Client: This site on a MoaD/ThiS family protein from Eubacteriaceae is mostly helical and crowded with lysines and arginines, with leucines between them. How does an antibody pair those charges while covering the nonpolar parts?

Target: MICVKYKGELRNITGAEVENIECRNMKELLLLLRKKYGRKALKAMQRCHIVVNGKRADSNFKFKDRDEVVFIPVCCGG

Starting Fv: VH: DVHLQESGPGLVKPSQSLSLTCYVTGYSITSGLELTWIRQFPGNKLEWMGYIDFKGDIDYNPSLKNRISITRDTSKNQFFLKLNSVTAEDTASYYCAAGLVEDDGLIGYWGQGTTLTVSS VL: QIVLTQSPAIMSASPGEKVTLTCSASSTVNEFFFYWYQQKPGSSPKLWIYSASTLASGVPARFSGSGSGTSYSLTISSLEAEDGASYFCHQEYLDDFTFGGGTKLEIK

This is the structural model for those sequences.
């Protein structure tokens, strides 16, 4: 179980600030969010840094229970 | 299993519009398919033209934005491409394609393609 | 617009050889949304590798993908005759979905 935090455009698309999601790794998370929220979410995620527990993560990142994932907009807002 | 099949006129005159239909079977186009038009020019270059996703959200290649239209008919499980003001440079094989997110493929299912020739 | 460059356009190799195909991007692309397609003559393209390094279903284990930023590669550890095809890289960024020009891999 991980905690996903949405900011800016993703918050509007998801209708949430925080969502708890059961998934094992970053690739699975991105696919789950695309499936749930569509390509608008995909495009918004492409405008974000993905940060896990305060550190930037890559596509091979494997989650541990209670990891905090934050999508941080990369332009003008940050 | 998702199956896609293109249908179109084969030949279009310059300055006219081309119109293509994609017939989708095996899944509802509102149930997690991301639907895409892609063309392949002579010489094998591929160009993404635009998509319509399962929520009905549409986006276009900026180079085509002022002359392209993608639409769908959910009751018929079909989606469509219209390209206005065609020239010989629009001669290509046109593919409809789909991504089913549950298969980890974004554009994993392709039609067989249909060739459109723009000629006087 | 991000330009993906694949060079050379045609490459020849023999069965059993290690083959590496490259794709260069004109600016940084996100590896999560970077793909490879295989296309054989007379057929439509097939998704081969997604998210830079993950093999699509049914792709033989001799294939691998790697890269980040502006430099990506597809490697075949020991070439087989059935691997002769054109390979295209692809990236998705906002409204800028582009393909490389392809590399045709010919079996000697």
């Amino acid at each position: 179980m991980i905690c996903v935090k949405y900011k800016g455009e993703l918050r509007n698309i998801t209708g949430a600030e925080v969502e708890n999601i059961e998934c094992r790794n970053m690739k699975e998370l991105l696919l789950l969010l695309r499936k749930k929220y569509g390509r608008k979410a995909l495009k918004a995620m492409q405008r974000c840094h993905i940060v896990v527990n305060g550190k930037r993560a890559d596509s091979n990142f494997k989650f541990k229970d209670r990891d905090e994932v934050v999508f941080i907009p990369v332009c003008c807002g940050g | 299993d998702v199956h896609l099949q293109e249908s179109g006129p084969g030949l279009v005159k310059p300055s006219q519009s081309l119109s293509l239909t994609c017939y989708v079977t095996g899944y509802s186009i509102t149930s997690g398919l991301e639907l895409t038009w892609i063309r392949q020019f002579p010489g094998n270059k591929l160009e993404w033209m635009g998509y319509i996703d399962f929520k009905g959200d549409i986006d276009y290649n900026p180079s085509l934005k002022n002359r392209i239209s993608i639409t769908r008919d959910t009751s018929k499980n079909q989606f469509f491409l219209k390209l206005n003001s065609v020239t010989a440079e629009d001669t290509a094989s046109y593919y409809c394609a789909a991504g089913l997110v549950e298969d980890d493929g974004l554009i994993g299912y392709w039609g067989q393609g249909t060739t459109l020739t723009v000629s006087s | 617009q991000i330009v993906l460059t694949q060079s050379p356009a045609i490459m020849s190799a023999s069965p059993g050889e290690k083959v590496t195909l490259t794709c260069s991007a004109s600016s940084t692309v996100n590896e999560f949304f970077f793909y490879w397609y295989q296309q054989k003559p007379g057929s439509s393209p097939k998704l081969w590798i997604y998210s830079a390094s993950t093999l699509a279903s049914g792709v033989p284990a001799r294939f691998s993908g790697s890269g980040s930023g502006t430099s990506y590669s597809l490697t075949i550890s020991s070439l087989e005759a059935e691997d002769g095809a054109s390979y295209f890289c692809h990236q998705e960024y906002l409204d800028d979905f582009t393909f490389g020009g392809g590399t045709k891999l010919e079996i000697k």

Consultant: We can take it one mutant at a time. All structures and binding effects here are model predictions, and experiments might disagree. HC and LC mark the antibody's heavy and light chains, each numbered sequentially; residues without a prefix are the target's.

Client: First, HC E34->Y with LC L94->W. The glutamate forms salt bridges with R34 and R39, and the leucine rests against K43 and R47.

Consultant: The mutant underperforms in silico, with no reliable pose. Losing an acid between two arginines is probably costly, though the bulky tryptophan may contribute.

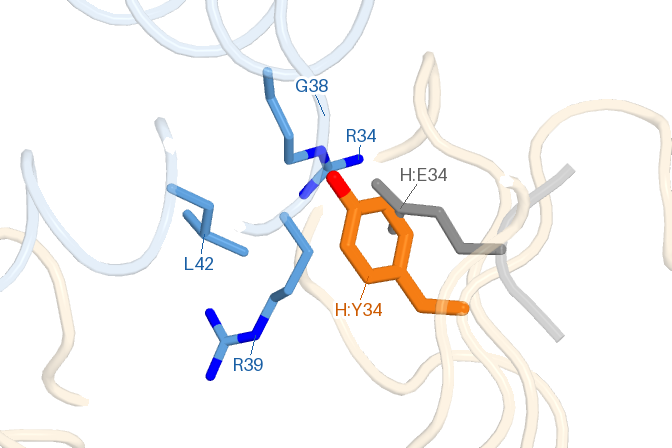
HC E34->Y near R34, G38, R39 and L42, with the old side chain gray, the new one orange and target residues blue. Here and below, any dashes link polar atoms that lie close in one sampled model; only those that persist from model to model count as bonds in the text.

Client: What about LC D95->K, at an aspartate paired with K43?

Consultant: Predicted binding is about the same. The lysine finds no lasting contact, so that bridge seems dispensable, perhaps because HC D59 also pairs with K43.

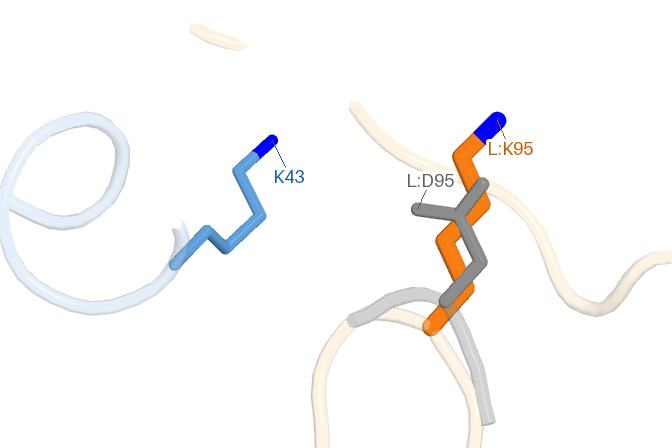
LC D95->K beside K43.

Client: And HC D57->G with LC L94->K? The aspartate bridges to K40, and the leucine lies on K43 and R47.

Consultant: This pair is predicted to bind far more weakly, and its placement is uncertain. Removing an acid and adding a base both plausibly clash with so positive a surface.

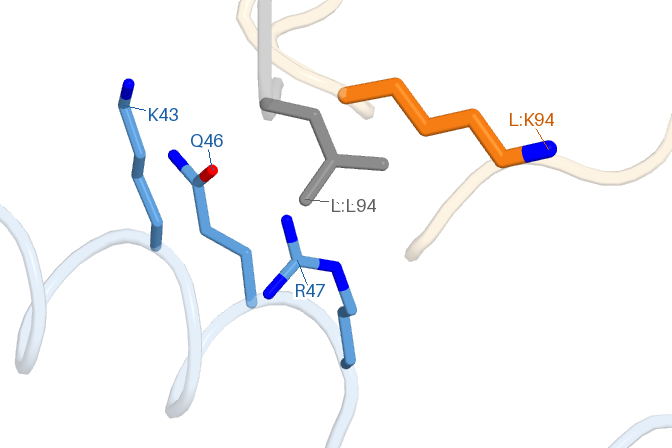
LC L94->K with K43, Q46 and R47.

Client: Next, HC F54->M and LC Y35->L, which respectively contact G38 and graze R34.

Consultant: The prediction hardly moves. Methionine settles against K35, while the leucine has no stable partner. Contacts gained at K36 and R34 may offset those lost on the target's leucines.

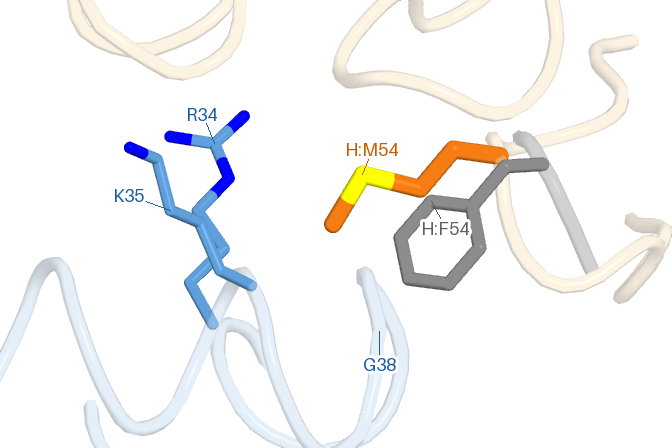
HC F54->M near R34, K35 and G38.

Client: HC Y51 lies against R39. What does Y51->Q do?

Consultant: It comes out level in silico. Glutamine hydrogen-bonds to R39, which trades its bridges with HC E34 and LC E92 for one with HC D59. The arginine apparently accepts alternative partners.

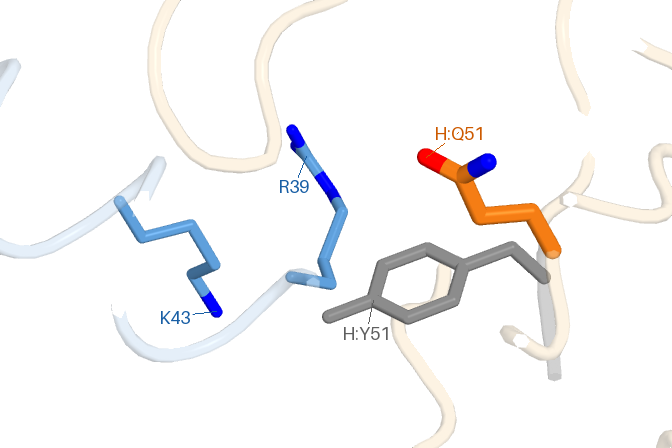
HC Y51->Q with R39 and K43.

Client: Consider HC D53->T plus HC F54->W. The aspartate hydrogen-bonds to the R39 backbone, and the ring covers G38.

Consultant: Weaker binding is predicted, without a dependable pose. The lost acid or the larger ring in this CDR-H2 pair could be responsible.

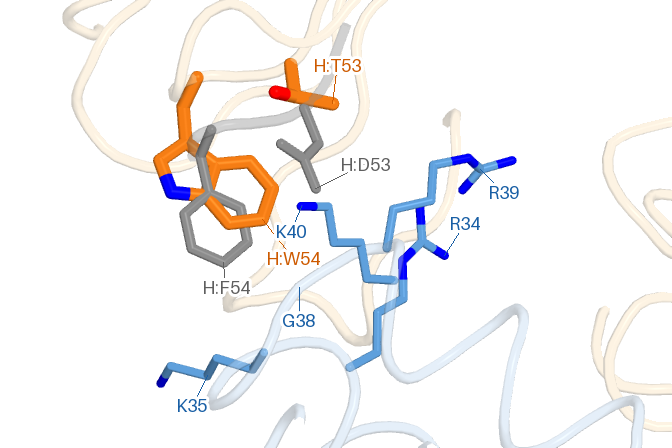
HC F54->W and D53->T near R34, K35, G38, R39 and K40.

Client: And HC F54->Y alone, at that G38 contact?

Consultant: It underperforms in silico and has no convincing pose. Since methionine is tolerated in its mutant, I infer that this spot against the target's backbone dislikes added bulk or polarity.

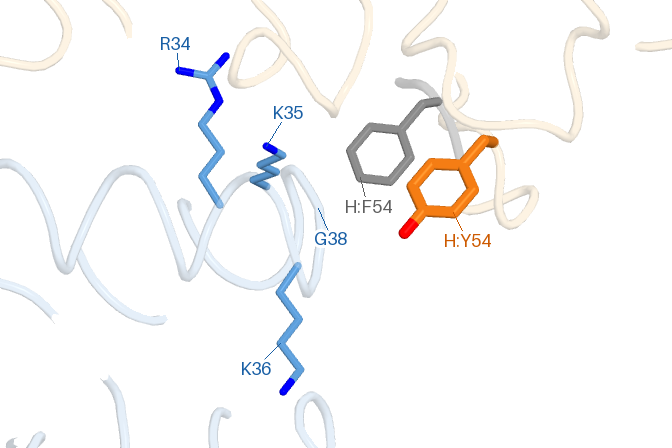
HC F54->Y near R34, K35, K36 and G38.

Client: How about HC L100->D with LC F32->L? The first has no regular partner; the second touches L30 and S59.

Consultant: This mutant is predicted to bind more tightly and becomes the current lead. LC L32 now meets K27, while HC D100 makes no persistent contact. Extra negative charge or an easier fit could explain the gain.

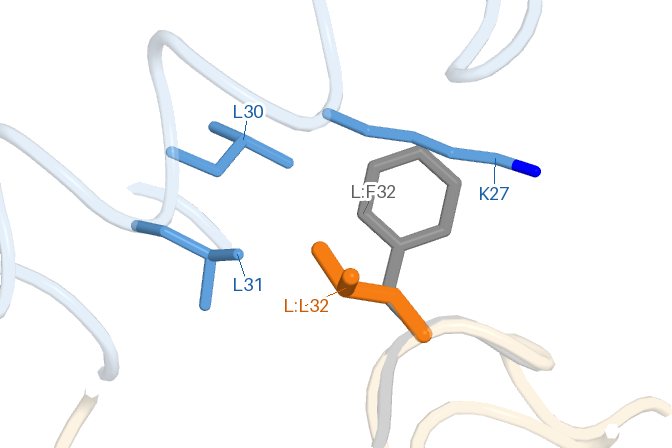
LC F32->L near K27, L30 and L31, with the old binder overlaid on the new pose.

Client: From there, LC L32->M and LC L94->Q? L32 of the LC touches K27, and its L94 spans K43, Q46 and R47.

Consultant: It underperforms the current lead in silico. Methionine reaches L30 and S59, and glutamine hydrogen-bonds to Q46, R47 and the K43 backbone. Those bonds may not repay the cost of stripping water from polar groups.

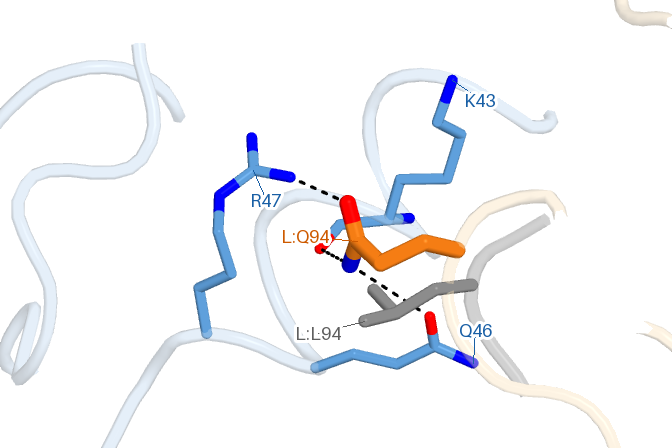
LC L94->Q with K43, Q46 and R47.

Client: Take the same two leucines, with the same contacts, and make LC L32->N and LC L94->F.

Consultant: Predicted binding is much weaker, and no pose is trustworthy. A polar amide and a rigid ring may be poor substitutes for leucine, but their effects can't be separated.

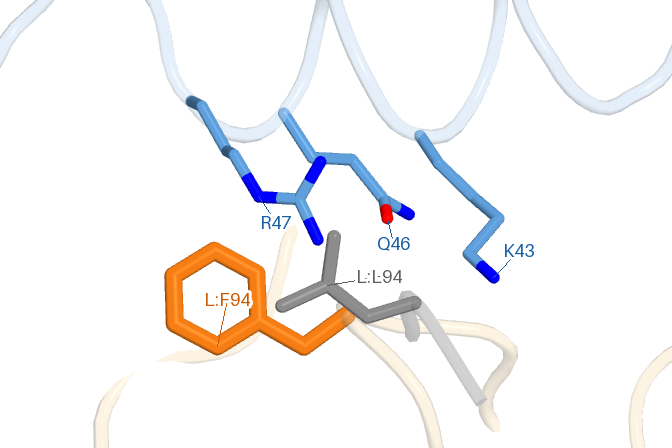
LC L94->F near K43, Q46 and R47.

Client: HC D103 has no consistent target contact. What of D103->G?

Consultant: The mutant underperforms in silico. Glycine makes no contact either, and gains and losses elsewhere don't explain the result. Reduced negative charge or a looser CDR-H3 might.

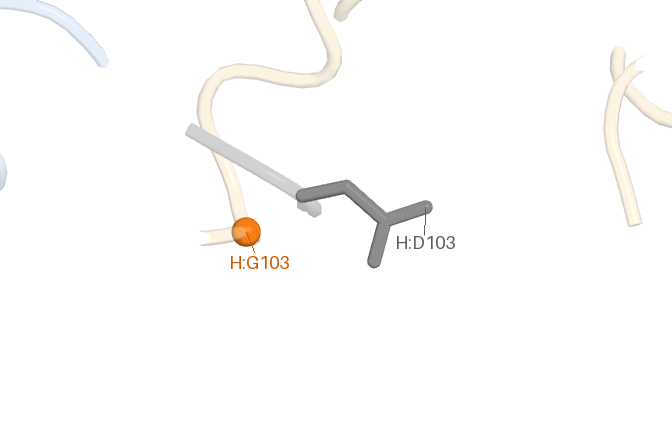
HC D103->G, with no target residue close enough to draw.

Client: Now HC D59->E and LC Y35->R. The aspartate pairs with K43, and the tyrosine currently lacks a stable contact.

Consultant: They are predicted to bind more weakly. Glutamate keeps the bridge and arginine finds no partner. I suspect the added positive charge, although the longer acid isn't cleared.

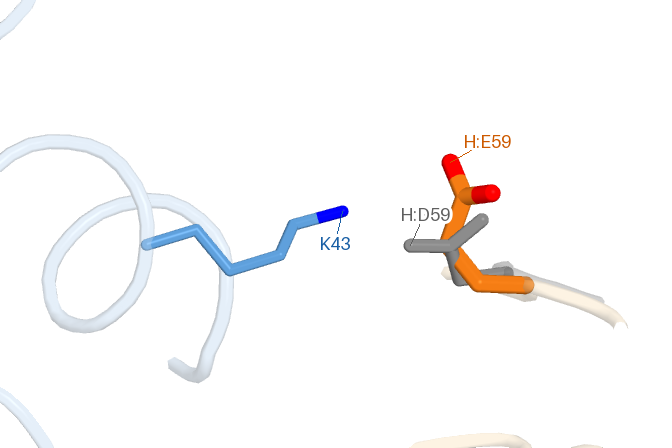
HC D59->E beside K43.

Client: What happens with HC G99->L, where the glycine makes no regular contact?

Consultant: It outperforms in silico and is carried forward. The leucine only brushes R34, but HC V101 now meets R34, HC D103 meets L32 and HC L106 meets L31. It probably helps by shaping CDR-H3.

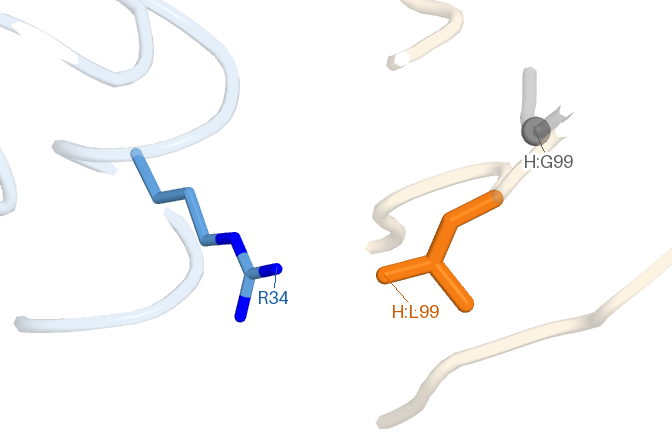
HC G99->L near R34.

Client: LC F33 sits against L42 and Q46. And F33->L?

Consultant: Far tighter binding is predicted, making this the current lead. Leucine keeps both contacts, while LC L32 gains M26 and HC D57 settles against K40. The smaller side chain likely lets the surfaces seat better.

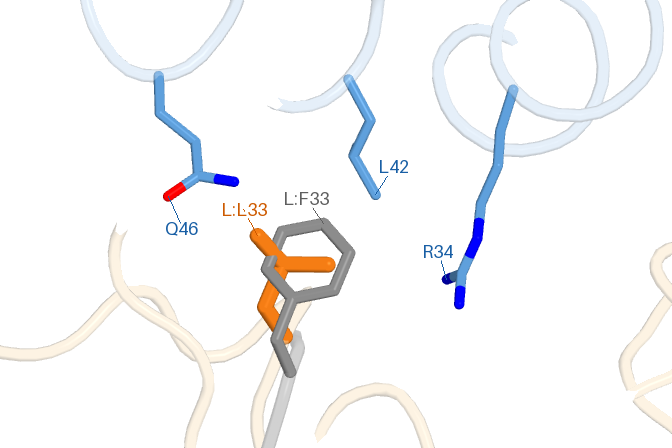
LC F33->L with R34, L42 and Q46.

Client: LC Y35 now hydrogen-bonds to R34. How does Y35->W fare?

Consultant: It underperforms in silico. Tryptophan lies against R34 without that bond, and CDR-H3 loses contacts with R34, K35 and L32. The larger ring may crowd the loop.

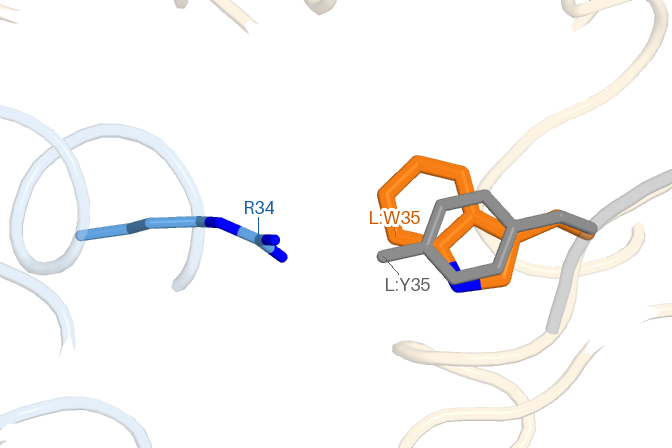
LC Y35->W beside R34.

Client: And LC E31->K, where glutamate hydrogen-bonds to S59?

Consultant: There is no real change in silico. Lysine stays against S59 and hydrogen-bonds to N60. This uncharged stretch of target loop seems to accept either charge.

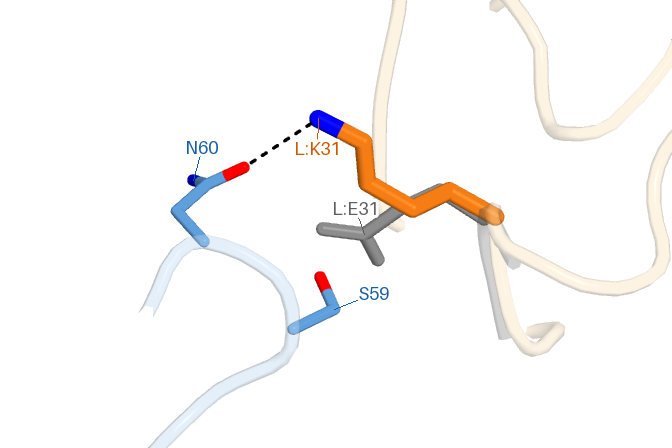
LC E31->K with S59 and N60.

Client: What about HC D104->T with LC F97->I? The aspartate skims L31, and the phenylalanine rests on R39.

Consultant: The pair outperforms in silico, and both mutations stay. Threonine contacts E28, while isoleucine scarcely reaches R39. Elsewhere, bonds form to K35, Y37 and K40 as some other contacts fade. Removing an acid near E28 may ease repulsion, though neither mutation is isolated.

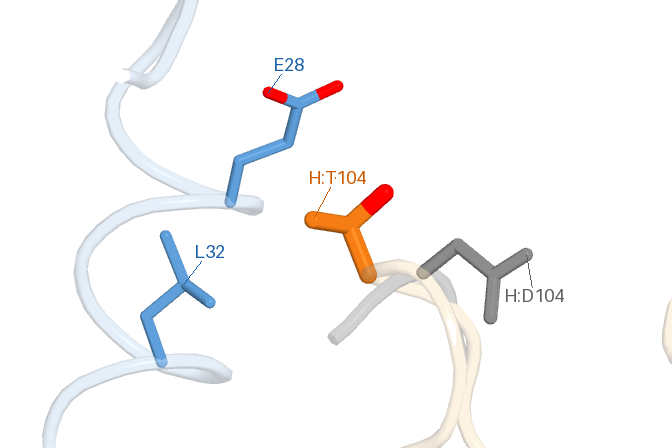
HC D104->T near E28 and L32.

Client: LC Y93 only grazes Q46. Does Y93->T matter?

Consultant: Predicted binding is essentially unchanged, so the current lead stands. Threonine grazes Q46 too, and HC V101 loses a backbone hydrogen bond to K35. The ring seems to contribute little.

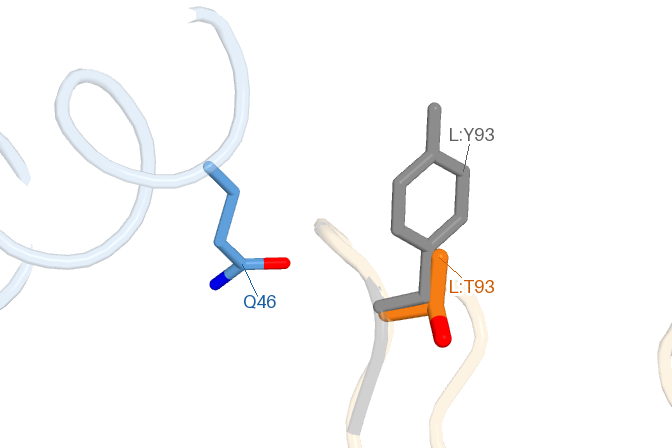
LC Y93->T beside Q46.

Client: Which design is best overall?

Consultant: The one carrying HC G99->L, L100->D and D104->T, with LC F32->L, F33->L and F97->I. It is predicted to bind far more tightly than the start, with a confidently modelled interface in which HC D100 now bridges to K35.

Final Fv: VH: DVHLQESGPGLVKPSQSLSLTCYVTGYSITSGLELTWIRQFPGNKLEWMGYIDFKGDIDYNPSLKNRISITRDTSKNQFFLKLNSVTAEDTASYYCAALDVEDTGLIGYWGQGTTLTVSS VL: QIVLTQSPAIMSASPGEKVTLTCSASSTVNELLFYWYQQKPGSSPKLWIYSASTLASGVPARFSGSGSGTSYSLTISSLEAEDGASYFCHQEYLDDITFGGGTKLEIK

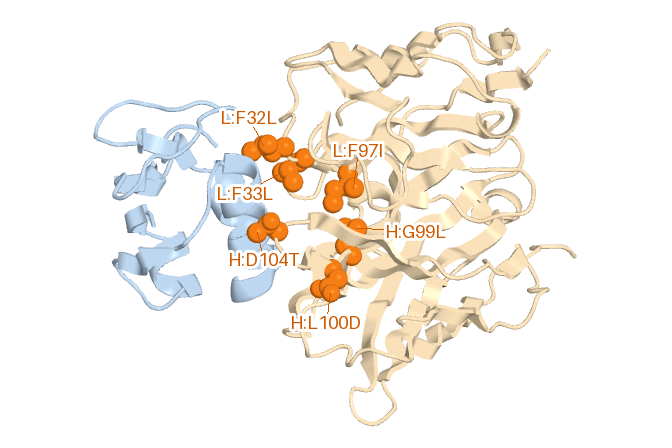
The final complex, with the target pale blue, the binder pale orange and the changed side chains as orange spheres.

Client: So what does this target want from a binder?

Consultant: The predictions favor acids facing its basic residues: HC E34 at R34 and R39, LC E92 at R39, HC D57 at K40, HC D59 at R39 and K43, and HC D100 at K35. HC D53 and LC Y35 add hydrogen bonds to the R39 backbone and R34. Near E28, neutral threonine suits HC 104.

They also favor moderately sized aliphatic side chains. The clearest cases are leucine at LC 33, against Q46, and at HC 99, apparently supporting the loop that lays HC V101 and L106 on L31. Leucine also fits LC 32 and LC 94, though the alternatives there all come in double mutants.

They disfavor enlarging the rings at HC 54 or LC 35, replacing HC D103 with glycine, and probably adding positive charge near the central arginines and lysines. LC 31, 93 and 95 and HC 51 appear more forgiving.